The surface that this binder covers, on a DUF4303 domain-containing protein from Eikenella, combines a hydrophobic patch with loops rich in acidic residues. The binder, a 65-residue miniprotein, lays its first two helices across it. Every structure and binding effect described here is computed, not measured.

Target: MIWNKWNAEEKTKIQRQLLQFTCEKTAAFLAEHPSETFYAFTYDCNTEYGQVSLCLNSEEFFQEGLSRSRAEFPEYYSSEEDIREYRYNTGNWQYQCFDTFTFIEEDEIDHIHGQIDGGNIDEWFALIGEFRTMCRETVREFAGSDVFAQIPKTAGFLAYAVDHEESIEEALQHAVSV

Starting binder: MTFKDRSEISKSVKKLLAEAGIKDLEVFFDLRDSAEEDFREAGDDEELKAGVFEGIREKVEELKK

This is the structural model for those sequences.
Amino acid sequence: MIWNKWNAEEKTKIQRQLLQFTCEKTAAFLAEHPSETFYAFTYDCNTEYGQVSLCLNSEEFFQEGLSRSRAEFPEYYSSEEDIREYRYNTGNWQYQCFDTFTFIEEDEIDHIHGQIDGGNIDEWFALIGEFRTMCRETVREFAGSDVFAQIPKTAGFLAYAVDHEESIEEALQHAVSV
Amino acid sequence: MTFKDRSEISKSVKKLLAEAGIKDLEVFFDLRDSAEEDFREAGDDEELKAGVFEGIREKVEELKK
């Protein structure tokens, strides 16, 4: 068993902590950025290390970054699909990690990684699937919060979670639209 | 490298290992990490990127021996 501490009780505990962390850190972030307006919020999930990065991006930063990228590589950013991939890939964002939540303690990370050498692929992806579900549920709960309502938003604002086993397209199928 | 690229590498490794009956998680990570590095080194060269996926296939075939 790759992580035998994982169960419904632990999931509920982590979701509560992640939601509280998200609300606290987003409120603090917005206080430091009072004139900015955003088009998306994302949990960027590094779940194999028990980490979730909080991410926001503005339309202005997106347009500036897209403009520079198209000037250098005009053929790669011409289709709507390529532009959408660019738009929602947090690697292109101004705030691609304004804070990070850790839900697996360092000693537990070492234990889990020690299990990889004797681990089973199916068990790993089952666990990663559970983490993905947890993050998706939590960003949906955040989308219902007072702090989320306070984010200055453009039309079509999306809130979503993405892990490293997903494409942006797959992650966006579960996004919360505002 | 995009989330789509990363996801396709992971899915290719997972699929090929499953077809080969290889369930060792360490092998999955070794192949995935190697392929991701090769993909980054390929840059914008689409032929080299396609070669990364063929490389995964070749490595899995070697492991079956």
């Amino acid at each position: 068993m790759i992580w035998n501490k994982w169960n419904a009780e632990e999931k509920t505990k982590i979701q509560r902590q992640l939601l509280q962390f998200t609300c606290e850190k987003t409120a603090a972030f917005l206080a430091e950025h009072p004139s900015e307006t955003f088009y998306a919020f994302t949990y960027d999930c590094n779940t194999e290390y028990g980490q979730v990065s909080l991410c926001l991006n503005s339309e202005e930063f997106f347009q500036e970054g897209l403009s520079r990228s198209r000037a250098e590589f005009p053929e790669y950013y011409s289709s709507e699909e390529d532009i959408r991939e660019y738009r929602y890939n947090t690697g292109n964002w101004q705030y691609q990690c304004f804070d990070t939540f850790t839900f697996i303690e360092e000693d537990e990370i070492d234990h889990i990684h020690g299990q990889i050498d004797g681990g089973n692929i199916d068990e790993w992806f089952a666990l990663i699937g559970e983490f993905r579900t947890m993050c998706r549920e939590t960003v949906r709960e955040f989308a219902g919060s007072d702090v989320f309502a306070q984010i200055p938003k453009t039309a079509g604002f999306l809130a979503y979670a993405v892990d490293h086993e997903e494409s942006i397209e797959e992650a966006l199928q579960h996004a919360v639209s505002v | 490298m995009t989330f789509k690229d990363r996801s396709e590498i992971s899915k290719s490794v997972k699929k090929l290992l499953a077809e080969a009956g290889i369930k060792d998680l360490e092998v999955f990570f070794d192949l995935r990490d190697s392929a991701e590095e090769d993909f980054r080194e390929a840059g914008d060269d689409e032929e080299l990127k396609a070669g990364v996926f063929e490389g995964i296939r070749e490595k899995v075939e070697e492991l079956k021996k």

Each design edits the best design so far, initially the starting binder. The Phe3Val variant is predicted to bind more weakly than the start. In the binder's first helix, Phe3 rests against the target's Asn89, Val162 and Ile168. Valine keeps only Ile168, probably because it is too short to reach the others. Phe3 stays.

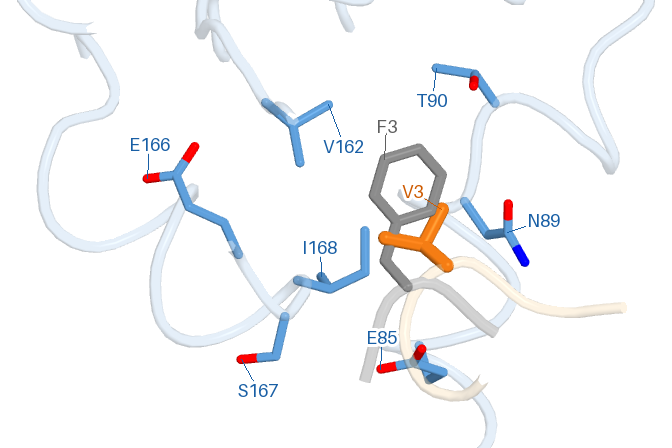
Phe3Val near the target's Asn89, Val162 and Ile168, with the old side chain gray, the new one orange and target residues blue. Only one of the repeated predictions is pictured each time, with dashes for its possible hydrogen bonds; the text goes by what most predictions agree on, which may be fewer bonds.

The predicted effect of Ser10Arg/Lys14Arg, both in the first helix, is favorable. Ser10 hydrogen-bonds to the target's Glu165, whereas arginine forms a salt bridge with it, lies against His164 and hydrogen-bonds to that residue's backbone. Arg14 leans on the target's Phe125, as lysine does. A long, positive side chain plausibly suits the acidic loop, although the two edits cannot be credited separately. Both are carried forward.

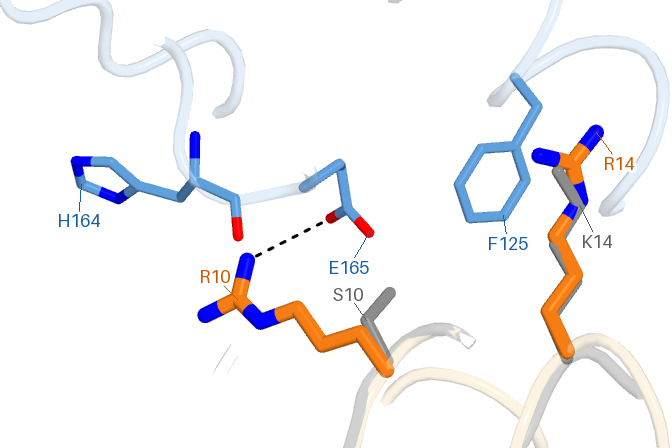
Ser10Arg/Lys14Arg with the target's Phe125, His164 and Glu165.

The binder with Leu17Ala/Arg32Lys is predicted to fall far short of the best design so far. Leu17, in the first helix, covers the target's Ile121, which alanine only grazes. In the second helix, Lys32 preserves arginine's salt bridge to the target's Glu48. Lost hydrophobic contact is the visible change, but lysine may also be a poorer partner than arginine. The pair is dropped.

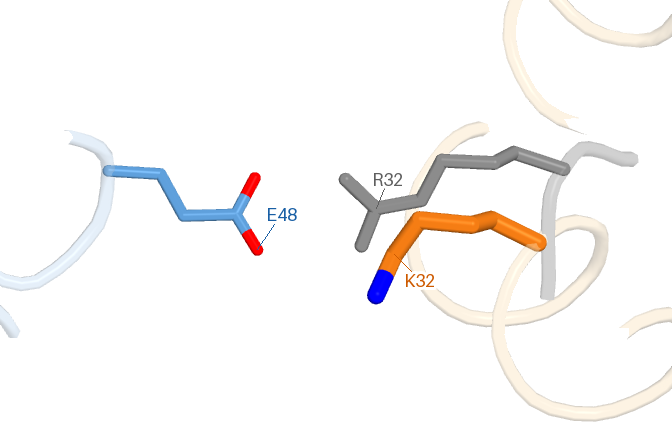
Arg32Lys beside the target's Glu48.

With Ser7Leu/Glu26Tyr, the modelled grip on the target is about as tight as before. Leucine gives up Ser7's hydrogen bond to the backbone of the target's Glu165 but nestles against Glu165, Glu166 and Ser167. In the second helix, tyrosine removes a like-charge pairing with the target's Asp117 and touches Ile116 instead. Binder residues Phe3 and Arg10 lose some packing, so gains and losses may cancel. Neither edit is kept.

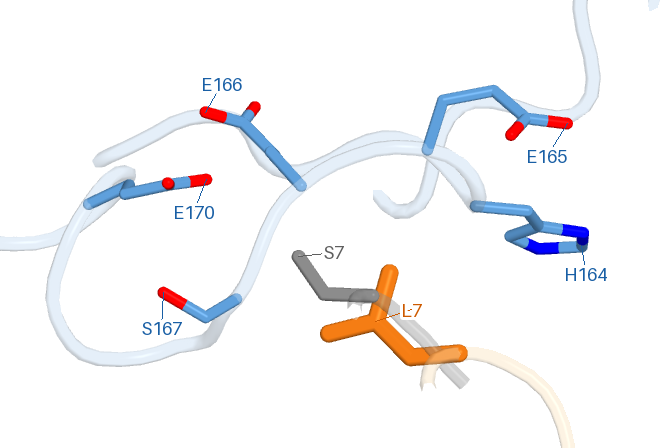
Ser7Leu beside the target loop from His164 to Ser167, and Glu170.

Relative to the best design so far, Phe28Trp is predicted to favor complex formation. Both side chains project from the second helix onto the target's Ile121 and Phe125. The partners are unchanged, so the larger indole ring presumably covers the same hydrophobic patch more fully. Trp28 joins the two new arginines in the best design so far.

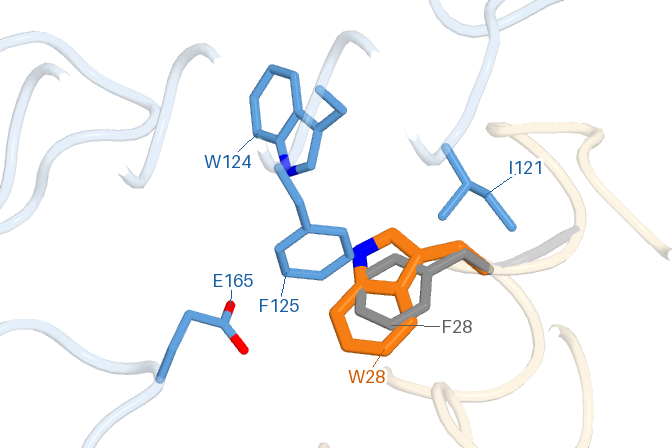
Phe28Trp with the target's Ile121, Trp124, Phe125 and Glu165.

The Lys4Asn/Arg32His variant is expected to bind far more weakly. Near the start of the first helix, Lys4 forms a salt bridge with the target's Glu81, while asparagine contacts only Glu85. His32 loses the bridge to Glu48 and finds no stable partner. Both edits remove positive charge facing an acidic surface, and this design cannot apportion the cost. Both are discarded.

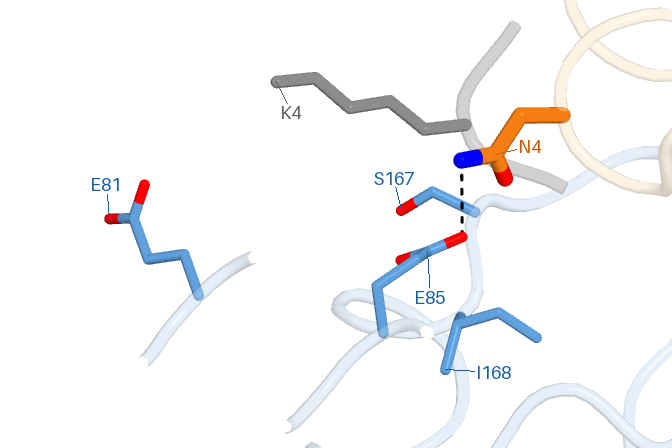
Lys4Asn with the target's Glu81, Glu85, Ser167 and Ile168.

For Ser7Leu alone, the computed effect on binding is roughly neutral. Leucine again trades a hydrogen bond for packing along the target's Glu165 to Ser167. The binder also loses Lys4's links to Glu81 and Glu85 and Arg10's hydrogen bond to His164, which suggests that these polar contacts are dispensable or readily offset. Ser7 remains.

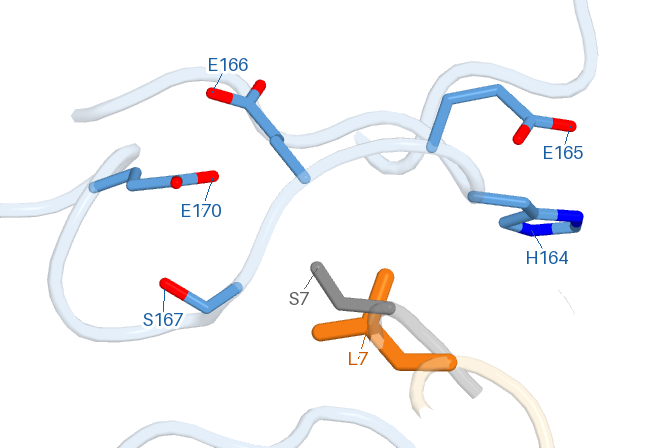
Ser7Leu against the target's His164, Glu165, Glu166, Ser167 and Glu170.

The binder with Arg14Leu/Glu46Gln is predicted to underperform the best design so far. Leu14 still meets the target's Phe125, but the binder's nearby Leu17 loses contact with Ile121. Glu46, in the third helix, only brushes the target's Tyr76, and glutamine makes no lasting contact. Disturbed packing on the hydrophobic patch is a possible cause, and the pair is set aside.

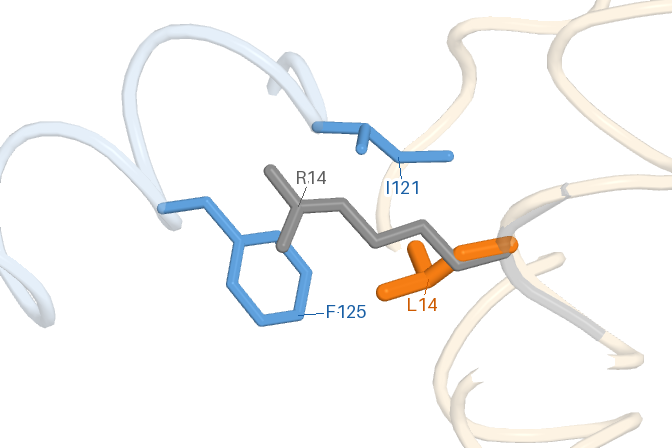
Arg14Leu near the target's Ile121 and Phe125.

The predicted grip of Arg14Tyr/Asp24Leu is far looser than that of the best design so far. Tyrosine keeps the contact with Phe125. In the loop between the first two helices, Asp24 lightly touches the target's Gly119 and Ile121, whereas leucine skims Asp117. The binder's Lys4 and Arg10 lose polar contacts, but Ser7Leu loses the same ones without apparent cost, so the contacts do not explain the size of the drop. Neither edit is retained.

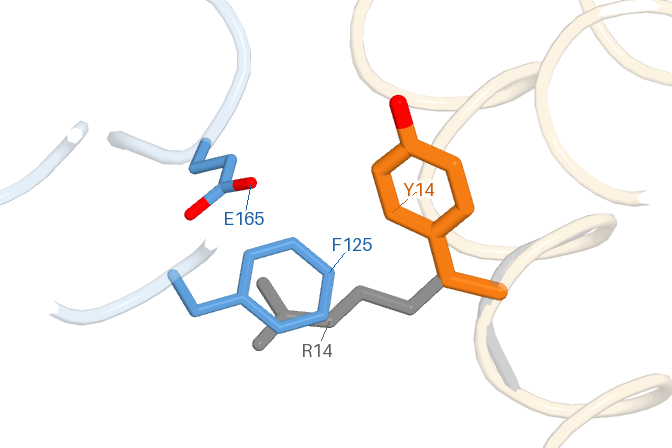
Arg14Tyr with the target's Phe125 and Glu165, the old binder laid onto the new pose.

Arg6Ser, in the first helix, seems in the model to disfavor complex formation. Arg6 lies against the target's His164, and serine has no consistent partner. Other contacts rearrange: the binder's Phe3 leaves Asn89 for Asp163 and His164, Trp28 reaches Glu165, and Lys4 and Ser7 lose polar links. The long side chain may help seat the helix on this loop, and Arg6 is kept.

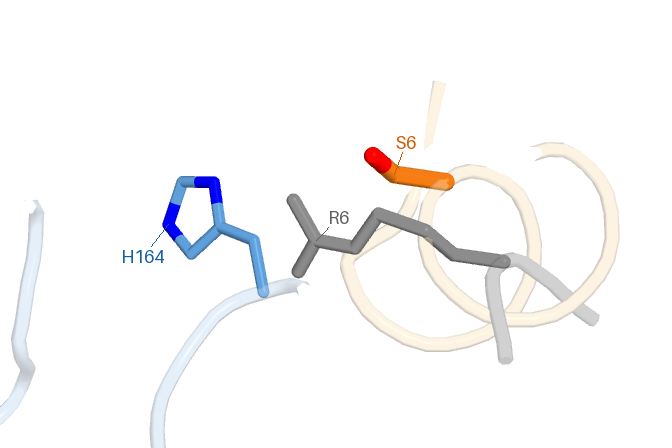
Arg6Ser beside the target's His164.

The Leu17Phe variant is predicted to show weaker binding than the best design so far. Phenylalanine contacts the target's Ile121 just as leucine does, while the binder's Ser7 loses its hydrogen bond to Glu165. These changes explain little, though a rigid ring may fit this site less well than leucine. Leu17 stays.

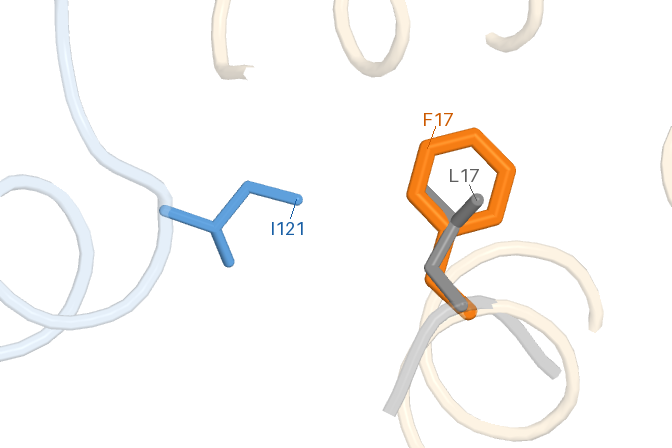
Leu17Phe against the target's Ile121.

The expected effect of Arg10Glu/Glu26Asp on binding is unfavorable. Glu10 still touches the target's His164, but loses the hydrogen bond and replaces the salt bridge to Glu165 with a like-charge pairing. Asp26 remains close to the target's negative Asp117 without packing against it, and Lys4 loses its contacts. Repulsion at position 10 is a likely contributor, though it is not tested alone. The pair is dropped.

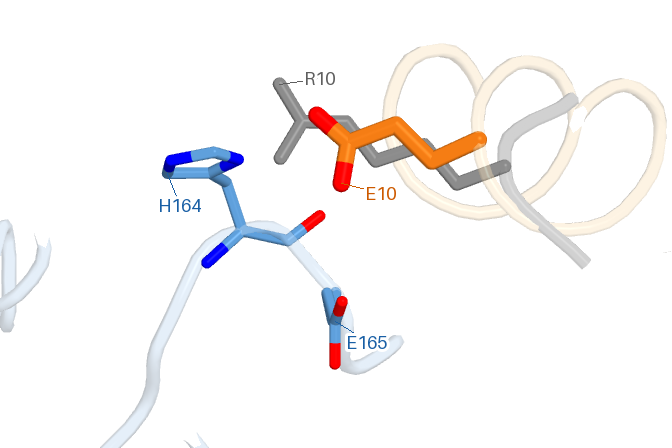
Arg10Glu with the target's His164 and Glu165.

The binder with Phe3Leu/Ser7Asn is predicted to roughly match the best design so far. Leu3 keeps the target's Asn89 and Ile168 but loses Val162, Ser167 and a backbone hydrogen bond to Glu85. Asn7 hydrogen-bonds to the backbone of Glu166 instead of Glu165. Elsewhere, the binder's Arg32 gains a bridge to Glu165 and Arg10 loses its packing on His164. Leucine's reach, longer than valine's, may suffice here, but neither edit is adopted.

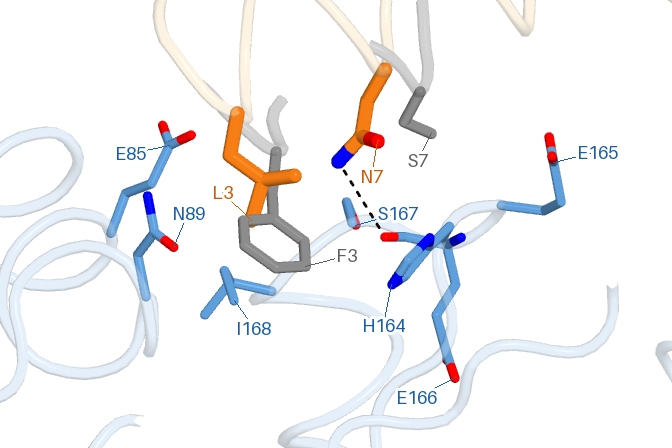
Phe3Leu/Ser7Asn with the target's Glu85, Asn89 and His164 to Ile168.

With Trp28Lys, the computed grip is far looser. Tryptophan covers the target's Ile121 and Phe125, whereas the lysine variant yields no reliable bound arrangement, so its contacts cannot be read. A charged, flexible chain is probably a poor substitute for an aromatic ring on this patch. Trp28 is retained.

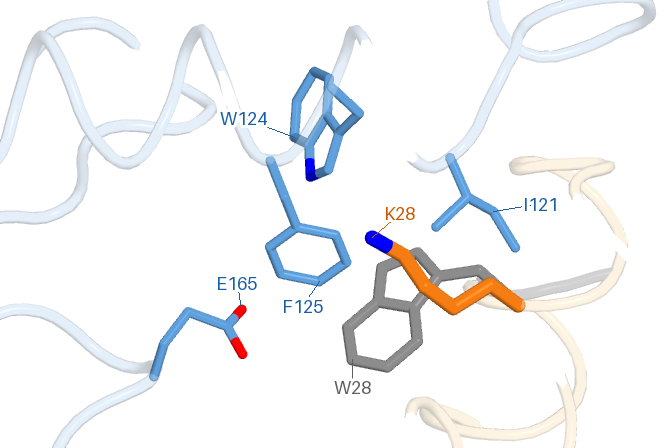
Trp28Lys, laid onto the earlier design's pose, with the target's Ile121, Trp124, Phe125 and Glu165.

Phe29Asn/Glu46Lys is predicted to strongly disfavor complex formation. Phe29, in the second helix, sits on the target's Ile116 and Trp124, while Glu46 is peripheral. Again the model cannot place the binder with confidence. Exchanging a hydrophobic ring for a small polar group is the likelier cause, although the charge reversal may contribute. Both edits are discarded.

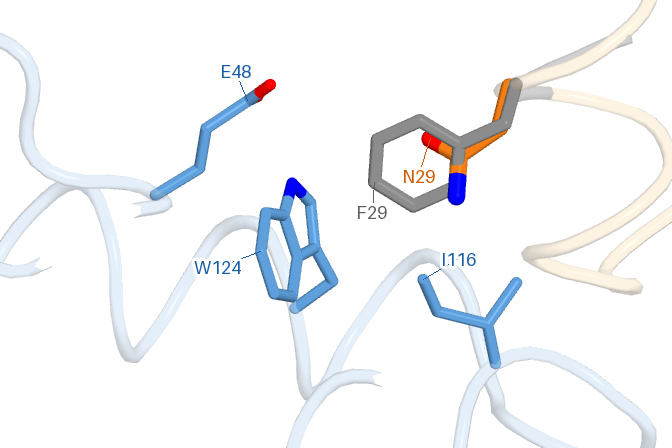
Phe29Asn, laid onto the earlier design's pose, with the target's Glu48, Ile116 and Trp124.

The Arg32His variant is expected to show far weaker binding. Histidine, shorter and mostly uncharged, loses the salt bridge to the target's Glu48, and the binder's Ser7 and Arg10 lose hydrogen bonds as well. This edit alone could therefore account for the large predicted loss with Lys4Asn/Arg32His. Arg32 stays.

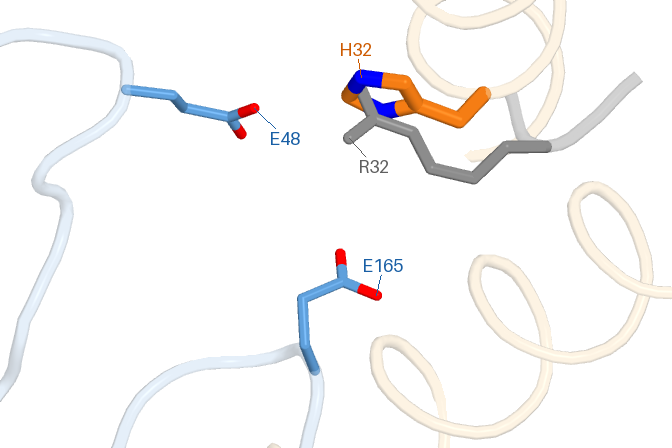
Arg32His near the target's Glu48 and Glu165.

The predicted effect of Phe3Met is about neutral. Methionine loses the contacts with the target's Glu85 and Ser167 but still spans Asn89, Val162 and Ile168. Together with the valine and leucine variants, this suggests that position 3 needs hydrophobic reach more than an aromatic ring. Phe3 remains.

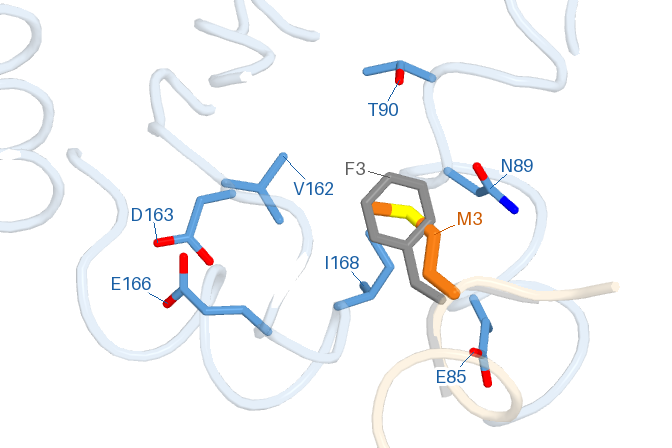
Phe3Met with target residues including Asn89, Val162 and Ile168.

The binder with Lys23Gln/Arg32Asn is predicted to fall well below the best design so far. In the binder's loop, Gln23 keeps the backbone hydrogen bond to the target's Ile121 but trades a salt bridge with Asp122 for a hydrogen bond to its backbone. Asn32 loses Glu48, and the Ser7 and Arg10 hydrogen bonds vanish too. The resemblance to Arg32His points to position 32, without clearing Lys23Gln. Neither edit is kept.

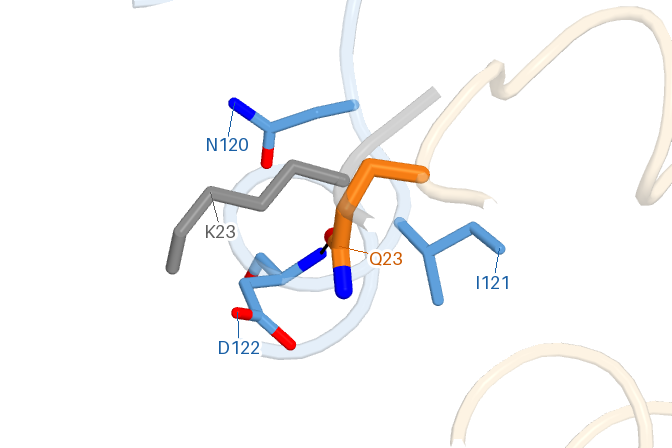
Lys23Gln with the target's Asn120, Ile121 and Asp122.

The best design overall is Ser10Arg/Lys14Arg/Phe28Trp, which has a confidently modelled interface and is predicted to bind far better than the start.

Final binder: MTFKDRSEIRKSVRKLLAEAGIKDLEVWFDLRDSAEEDFREAGDDEELKAGVFEGIREKVEELKK

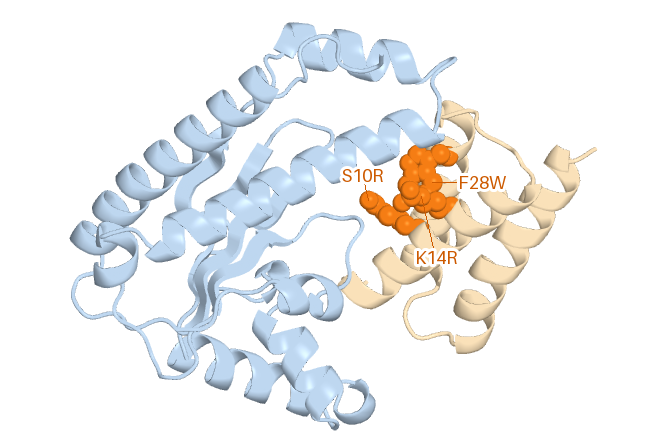
The final complex, with the target pale blue, the binder pale orange and the side chains that differ from the start as orange spheres.

The predictions favor a binder that covers the target's Ile116, Ile121, Trp124 and Phe125 with hydrophobic side chains: tryptophan at binder position 28, phenylalanine at 29 and leucine at 17. Leu25, never varied, lies on the same patch, and the backbones of binder residues 23 and 25 hydrogen-bond to the target alongside it. Position 3 is best served by a hydrophobic residue longer than valine, while position 7 tolerates some variety.

Around these contacts, the predictions favor long, positive side chains: Arg32 facing the target's Glu48, Arg10 facing Glu165, Arg6 on His164 and Arg14 on Phe125. Every design that replaces Arg32 fares far worse, even the one with lysine, although only histidine is tested alone. The changes to avoid are short or uncharged residues at 32, negative charge at 10, and polar or undersized side chains on the hydrophobic patch. Extra bulk is no general remedy, since it is favored at 28 but disfavored at 17.